# A nanobody against a GspH domain: reading the interface one side chain at a time

Let's begin with a tyrosine. It sits in a loop of our target, a general secretion pathway GspH domain-containing protein from Planctomycetaceae, and it meets the framework of our nanobody binder, outside the usual binding loops.

Here is the target, which may be a single domain of the full protein: MLTITIIGILSAVAMPRFSTAIEAQRVKAAAKRIKADLELASRYARSNNLTETITFNTGDHSYSFSSYKDINHQSEVYTIWLNDTPYETTIQTLTMDGNSIAFNAYGIPDRGLTITVINGSLTKTITLEEVTGRVVIQD

And here is the starting nanobody: QVQLVESGGGLVQAGGSLRLSCAASGSTISTNVMGWYRQAPGKQRELVAAISSRGYTNYADSVKGRFTLSRDNAKNTVYLQMNSLKPEDTAVYYCNVNANVQYWGQGTQVTVSS

Co-folded model of the target and the binder:
């Protein structure tokens, strides 16, 4: 009785940890993608002497660039669907003025933002600091 | 429309100080990022400092610790205090408002003699 109960408890604890680890990897990958893309927008705007705008769609769990093209589809702008493979993550909250952020030709953002993404019960929060453009991933 | 009025430029000896000001006028610009850029002869225009309406700042590495940008939101005016000036700071300084489009002032000459 006691031995079977101990094995059952250990199995129950281990199974949720494996599921949680997968969720954590997906959320972490999504957060890293968002951070990289916010930084990419700043660099692309500066390098190409243009304004680059990222527009978020919280309903589609996506964001797109205004000028930077999709590597695999050169006629289309770069777009990330966070709820698609490999991220399978959704936007829980987006706090910003409006739904877009523009980086000028010097890489300076016109506003800040905070975005929280979620998979299962696990979240990651990404903050872009206004004016500096510093991007930080938080828990 | 946004109009920018710049003042405070001039000639100063190395090690000296100048204070630039830029007043922006126009509807609904109190929340826009404002700043200063400069262009030396034969060089591309570069960021000097930018400030948000909430007081967040971004300084070029070359001016950190020597220049201080501040903002009076009631007047939509930014002030650039330039201390410990070097000949390398010689340039035309442009005020900027970062909005849907970029608004630029006429520029004010800063000349730092050695």
């Amino acid at each position: 009785m006691l031995t079977i109960t101990i094995i059952g408890i250990l199995s129950a604890v281990a199974m949720p940890r494996f599921s949680t680890a997968i969720e954590a990897q997906r959320v972490k990958a999504a957060a890293k993608r968002i951070k990289a893309d916010l930084e990419l927008a700043s660099r692309y705007a500066r390098s190409n002497n243009l304004t680059e705008t990222i527009t978020f769609n919280t309903g589609d769990h996506s964001y797109s660039f205004s000028s930077y093209k999709d590597i695999n589809h050169q006629s289309e702008v770069y777009t990330i669907w966070l709820n698609d493979t490999p991220y399978e993550t959704t936007i829980q909250t987006l706090t910003m003025d409006g739904n877009s952020i523009a980086f000028n030709a010097y890489g300076i953002p016109d506003r800040g933002l905070t975005i929280t993404v979620i998979n299962g019960s696990l979240t990651k929060t990404i903050t872009l600091e206004e004016v500096t453009g510093r991007v930080v991933i938080q828990d | 429309q946004v109009q920018l009025v710049e003042s405070g430029g001039g000639l100063v000896q190395a090690g000296g100080s100048l204070r630039l000001s830029c007043a922006a006028s126009g509807s609904t610009i109190s929340t826009n990022v404002m700043g200063w850029y400069r262009q030396a002869p034969g060089k591309q225009r570069e960021l000097v400092a930018a400030i948000s309406s909430r007081g967040y700042t971004n300084y070029a590495d070359s001016v950190k610790g020597r220049f201080t940008l501040s903002r009076d939101n009631a007047k939509n005016t930014v002030y650039l205090q330039m201390n410990s000036l070097k000949p390398e700071d010689t340039a035309v300084y442009y005020c900027n408002v970062n909005a849907n489009v970029q608004y630029w002032g006429q520029g004010t000459q800063v000349t730092v003699s050695s």

All the structures and binding outcomes you will meet are computed, and none has been measured. Residues are numbered sequentially along each chain, with no antibody numbering scheme.

That tyrosine is the target's Tyr106, and it rests against the binder's Tyr37 and Trp104. The binder's CDR3 reaches the target's Asn104 through Gln102. CDR2, together with Val33 of CDR1, covers the target's stretch from Glu129 to Thr132. Each variant is built on the best design so far, which I'll call the current lead, and compared with it.

## Position 99 in CDR3

We start with A99W. The binder's Ala99 has no steady contact with the target, and the change swaps its methyl group for a large indole ring. Predicted binding deteriorates sharply versus the current lead, here the starting design. The variant cannot be placed on the target with confidence, so we have no contacts to explain the loss. Perhaps the loop, as it stands, cannot settle such a bulky ring. We keep the alanine.

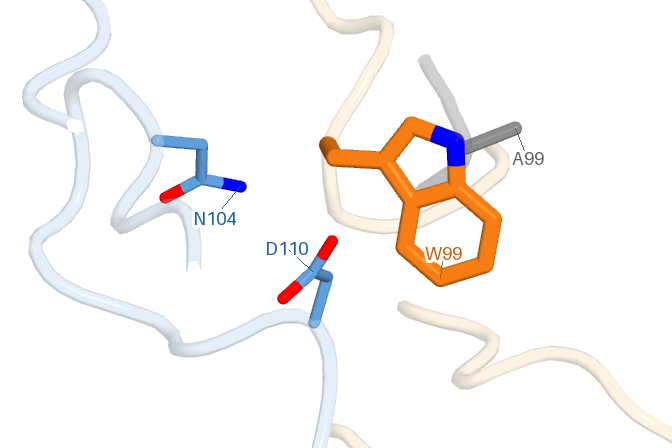
A99W laid onto the starting design's pose near the target's Asn104 and Asp110, with the old side chain gray, the new one orange and target residues blue. These views use one predicted model apiece and draw its polar contacts as dashes; some don't hold up in repeat predictions, and the text doesn't count them.

## CDR2 and the glutamate pair

Now take Y56F. The binder's Tyr56 lies against the target's Glu129 and Glu130. If you make this change, predicted binding goes up. Phe56 touches the same glutamates, so the contacts don't explain the gain. One possibility is that the ring does the useful work, while the hydroxyl, which has no hydrogen bond to the target, costs something to shield from water. Y56F joins the lead.

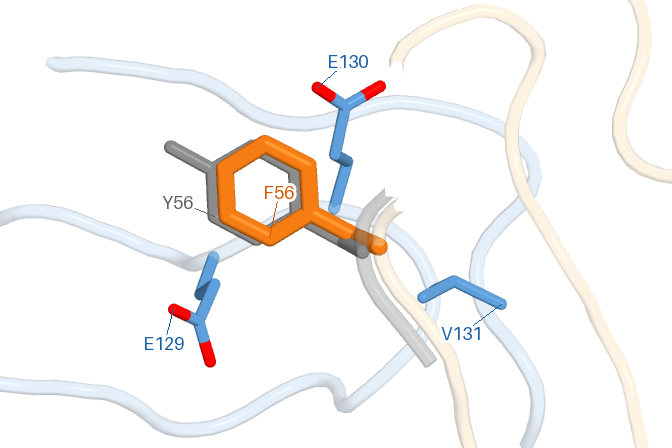
Y56F beside the target's Glu129, Glu130 and Val131.

## CDR3 and the surface around Pro109

The next change is N98F. The binder's Asn98 hydrogen-bonds to the backbone of the target's Ile108 and leans on Asp110. Computed binding after N98F is far better than that of the current lead.

The hydrogen bond is gone, but the ring now nestles among the target's Thr51, Ala102, Phe103, Asn104, Pro109 and Asp110. Other binder residues gain contacts too: Val33 with the target's Asp110, Arg54 with Glu130, and Phe56 with Val131. My reading is that a broad, nonpolar ring fills a hollow the asparagine left largely empty, and helps seat the rest of the nanobody. We carry Phe98 forward.

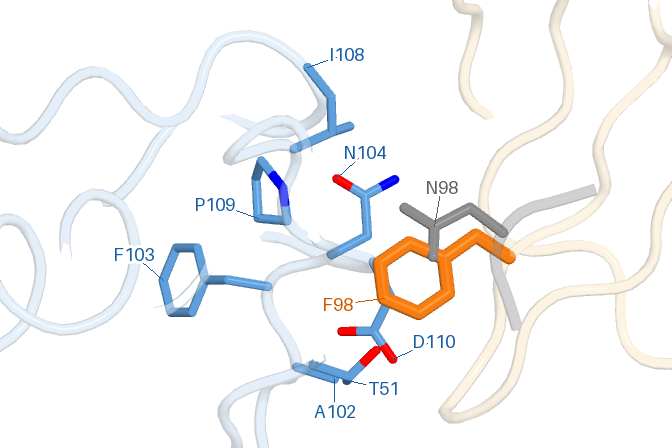
N98F with the target's Thr51, Ala102, Phe103, Asn104, Ile108, Pro109 and Asp110.

## CDR2 facing Val131

With A50G we remove a methyl group from the binder, one that only grazes the target's Val131. Modelled binding falls steeply versus the current lead, and no reliable complex emerges. So light a contact hardly accounts for that. Glycine makes a backbone more flexible and can leave a gap, so the alanine may be supporting the shape of CDR2. Ala50 stays.

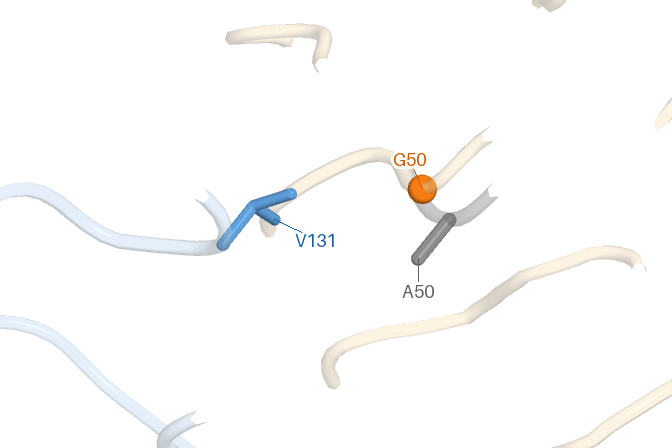
A50G opposite the target's Val131.

## CDR3 along Asp110 and Arg111

Here is A99W again, this time in a lead carrying Phe56 and Phe98, where the binder's Ala99 just brushes the target's Asp110. Make the change here, and predicted binding goes up.

Trp99 lies against the target's Asp97, Asp110 and Arg111. An indole offers a wide face that can cover the stems of charged side chains, and it often pairs well with arginine. Notice that this same change was very costly in the starting design. A plausible explanation is that its neighbor, Phe98, now holds the loop where the tryptophan can be useful, although Y56F also separates the two backgrounds. Trp99 enters the lead.

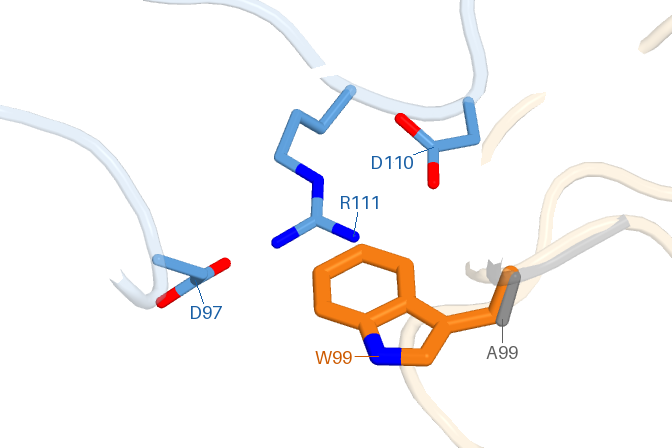
A99W with the target's Asp97, Asp110 and Arg111.

One step along, we have N100L. The binder's Asn100 hydrogen-bonds to the target's Arg111 and also makes a backbone hydrogen bond with Asp110. Predicted binding after N100L is on par with that of the current lead. Leucine keeps the backbone bond and loses the one to Arg111, which suggests that the latter adds little, as is common where water can stand in. We retain Asn100.

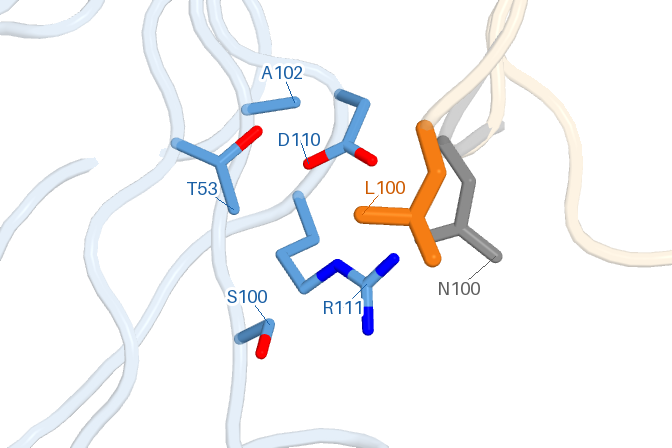
N100L near the target's Ser100, Ala102, Asp110 and Arg111.

Now consider F98N, which restores the original asparagine while keeping Phe56 and Trp99. The outgoing ring touches the target's Thr51, Ala102, Phe103, Asn104, Pro109 and Asp110. Computed binding deteriorates severely versus the current lead, and the nanobody has no dependable position on the target. So Phe56 and Trp99 are not enough without Phe98, which supports the idea that the tryptophan relies on its neighbor. The lead is unchanged.

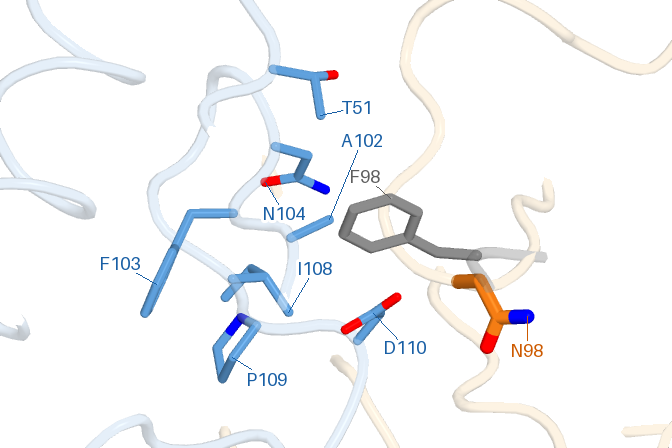
F98N laid onto the lead's pose among the target's Thr51, Ala102, Phe103, Asn104, Ile108, Pro109 and Asp110.

F98V puts a small, branched, nonpolar side chain in place of that same ring, which spans the target from Thr51 to Pro109 and Asp110. If you make this change, predicted binding goes a long way down. The model offers no trustworthy arrangement of the two proteins. Being hydrophobic is apparently not sufficient, and valine is probably too short to fill the space. We stay with phenylalanine.

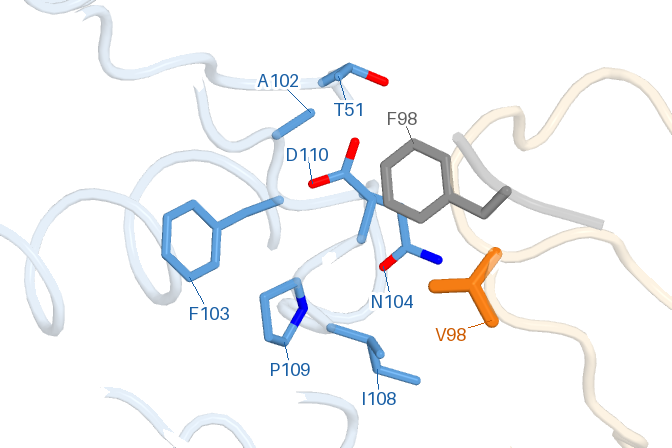
F98V with the target's Thr51, Ala102, Phe103, Asn104, Ile108, Pro109 and Asp110.

## Position 54 and Glu130

Over in CDR2, the change is R54Y. The binder's Arg54 rests on the target's Glu130 and forms a salt bridge with it. Modelled binding after R54Y is about the same as that of the current lead. Tyrosine gives up the salt bridge but still lies against the glutamate. The charge pair may be worth little once you pay to strip water from it, or the ring's contact may make up the difference. Arg54 remains.

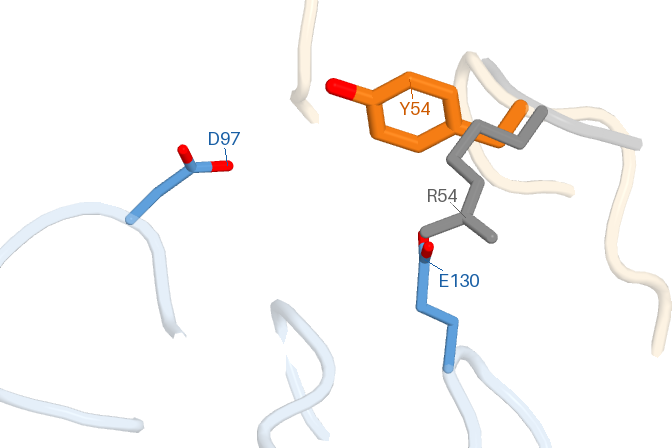
R54Y near the target's Asp97 and Glu130.

## The surface facing position 98

F98R replaces the binder's ring, seated against the target's Ala102, Phe103, Pro109 and their neighbors, with a long, positively charged side chain. Predicted binding drops heavily versus the current lead, and no convincing bound structure is found. You might imagine arginine pairing with the target's Asp110, but we have no evidence that it does. More likely, a charged group is a poor occupant of a spot that suits a nonpolar ring. The change is set aside.

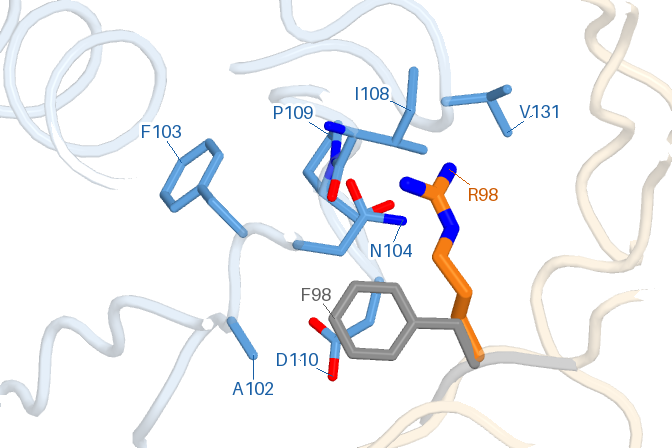
F98R laid onto the lead's pose, with the target's Ala102, Phe103, Asn104, Pro109 and Asp110 among the residues drawn.

## CDR1 and CDR2 around Glu130 and Val131

With R54F, the binder's arginine, which touches and salt-bridges the target's Glu130, gives way to a ring with no polar group. Make this change, and computed binding stays put. Phe54 keeps contact with Glu130, much as tyrosine did. Together, these variants suggest that a sizeable side chain against the glutamate is adequate, with or without a charge or hydroxyl. The lead keeps its arginine.

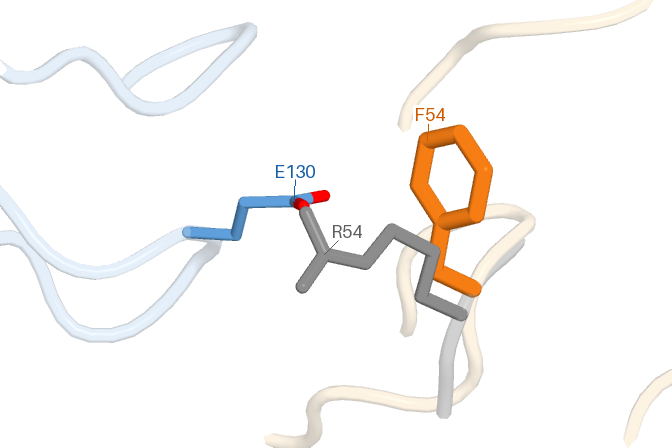
R54F beside the target's Glu130.

In CDR1 we try V33D. The binder's Val33 sits against the target's Asp110 and Val131. Predicted binding after V33D is far worse than that of the current lead, and how the variant would dock is uncertain. The likely trouble is twofold: aspartate removes a nonpolar partner for Val131, and it brings a negative charge close to Asp110. Val33 stays.

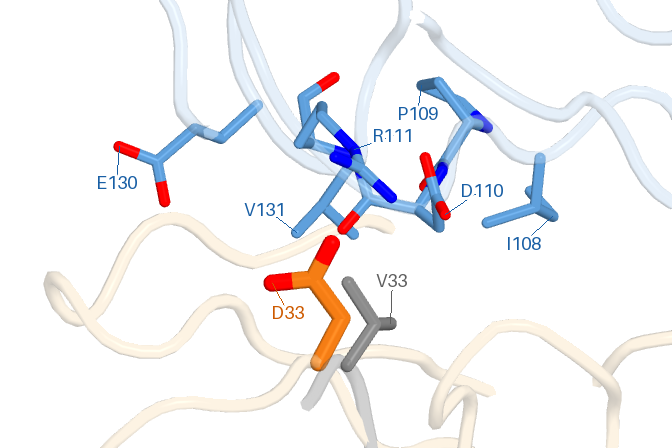
V33D laid onto the lead's pose, with the target's Asp110, Glu130 and Val131 among the residues drawn.

A50V enlarges the binder's alanine that lightly touches the target's Val131. Modelled binding holds steady versus the current lead. Val50 makes fuller contact with Val131, but the binder's Phe56 loses its contacts with the target's Glu129 and Val131, so gain and loss may cancel. Recalling the glycine variant, this position seems to need a side chain, with no net reward for going from alanine to valine. We keep Ala50.

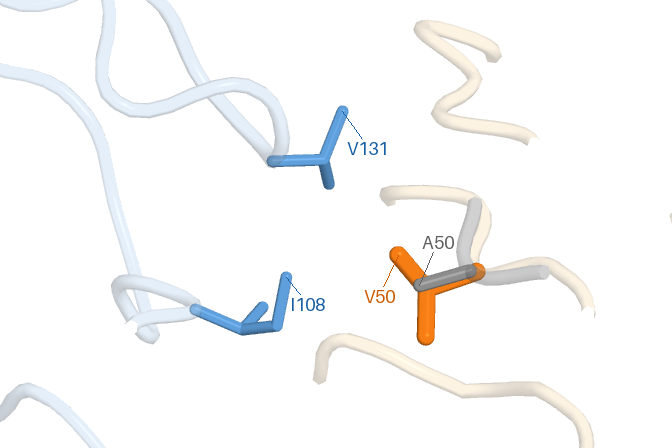
A50V with the target's Ile108 and Val131.

Then comes S52N. The binder's Ser52 touches the target's Glu130 and hydrogen-bonds to it. If you make this change, predicted binding stays where it is. Asparagine preserves the hydrogen bond and shifts its packing to the target's Val131, while the binder's Phe56 loses touch with Glu129. Either neutral hydrogen-bond donor seems able to serve the glutamate. Ser52 is retained.

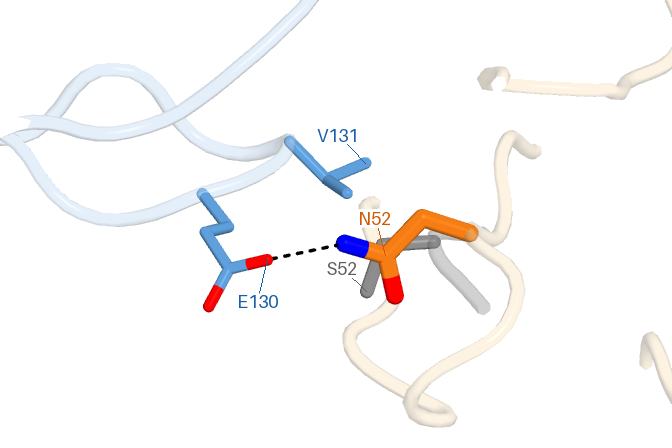
S52N beside the target's Glu130 and Val131.

S52D replaces that same serine, the hydrogen-bond partner of the target's Glu130, with an acid. Computed binding after S52D is worse than that of the current lead. Asp52 touches Glu130 and Val131, but the hydrogen bond is gone and like charges now sit close together. The binder's Phe56 also comes away from the target's Glu129 and Val131. Since the similarly sized asparagine is tolerated, charge is the probable cause. The serine stays.

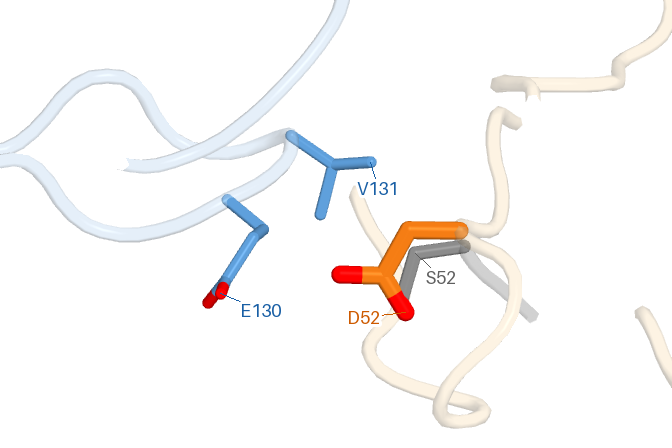
S52D beside the target's Glu130 and Val131.

## Position 98 between Phe103 and Pro109

F98K exchanges the binder's ring, with its contacts to the target's Thr51, Ala102, Phe103, Asn104, Pro109 and Asp110, for a flexible chain ending in a positive charge. Predicted binding deteriorates greatly versus the current lead, leaving no bound structure we can trust. Lysine has a nonpolar stem, but presumably it cannot match the flat face of a ring, and its charge would be costly to bury. We keep Phe98.

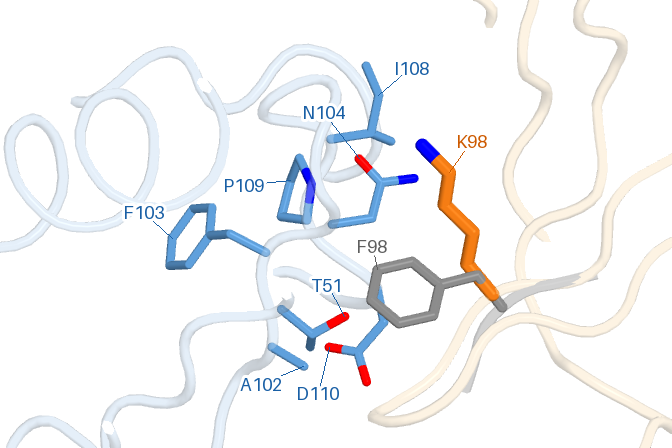
F98K laid onto the lead's pose among the target's Thr51, Ala102, Phe103, Asn104, Ile108, Pro109 and Asp110.

## The interface as a whole

The best design carries Y56F, N98F and A99W. Its interface is modelled with confidence, and it is predicted to bind far better than the starting nanobody.

Here is its sequence: QVQLVESGGGLVQAGGSLRLSCAASGSTISTNVMGWYRQAPGKQRELVAAISSRGFTNYADSVKGRFTLSRDNAKNTVYLQMNSLKPEDTAVYYCNVFWNVQYWGQGTQVTVSS

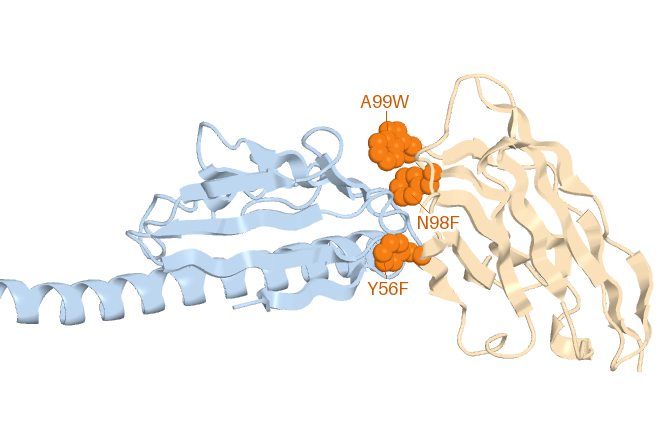
The whole final complex, with the target pale blue, the binder pale orange and the side chains that differ from the start as orange spheres.

So what does this target want from a binder? Above all, the predictions favor phenylalanine at binder position 98, against the target's Thr51, Ala102, Phe103, Asn104, Pro109 and Asp110. With that ring in place, they favor tryptophan at 99, covering the target's Asp97, Asp110 and Arg111.

Around the target's Glu130 and Val131, they favor phenylalanine over tyrosine at binder position 56, valine at 33, alanine or valine at 50, and a neutral hydrogen-bond donor at 52. There is some freedom at 54, which accepts arginine, tyrosine or phenylalanine, and at 100, which accepts asparagine or leucine.

The binder's Tyr37, Arg45 and Trp104 surround the target's Tyr106, while its Leu47 meets Ile108, Asn58 bonds to the backbone of Val131, and Gln102 bonds to Asn104. None of these binder residues was varied, so their individual worth is untested.

What the predictions disfavor is a small or positively charged side chain at binder position 98, tryptophan at 99 without the neighboring ring, glycine at 50, and an acid at 33 or 52, where the target already presents acids of its own.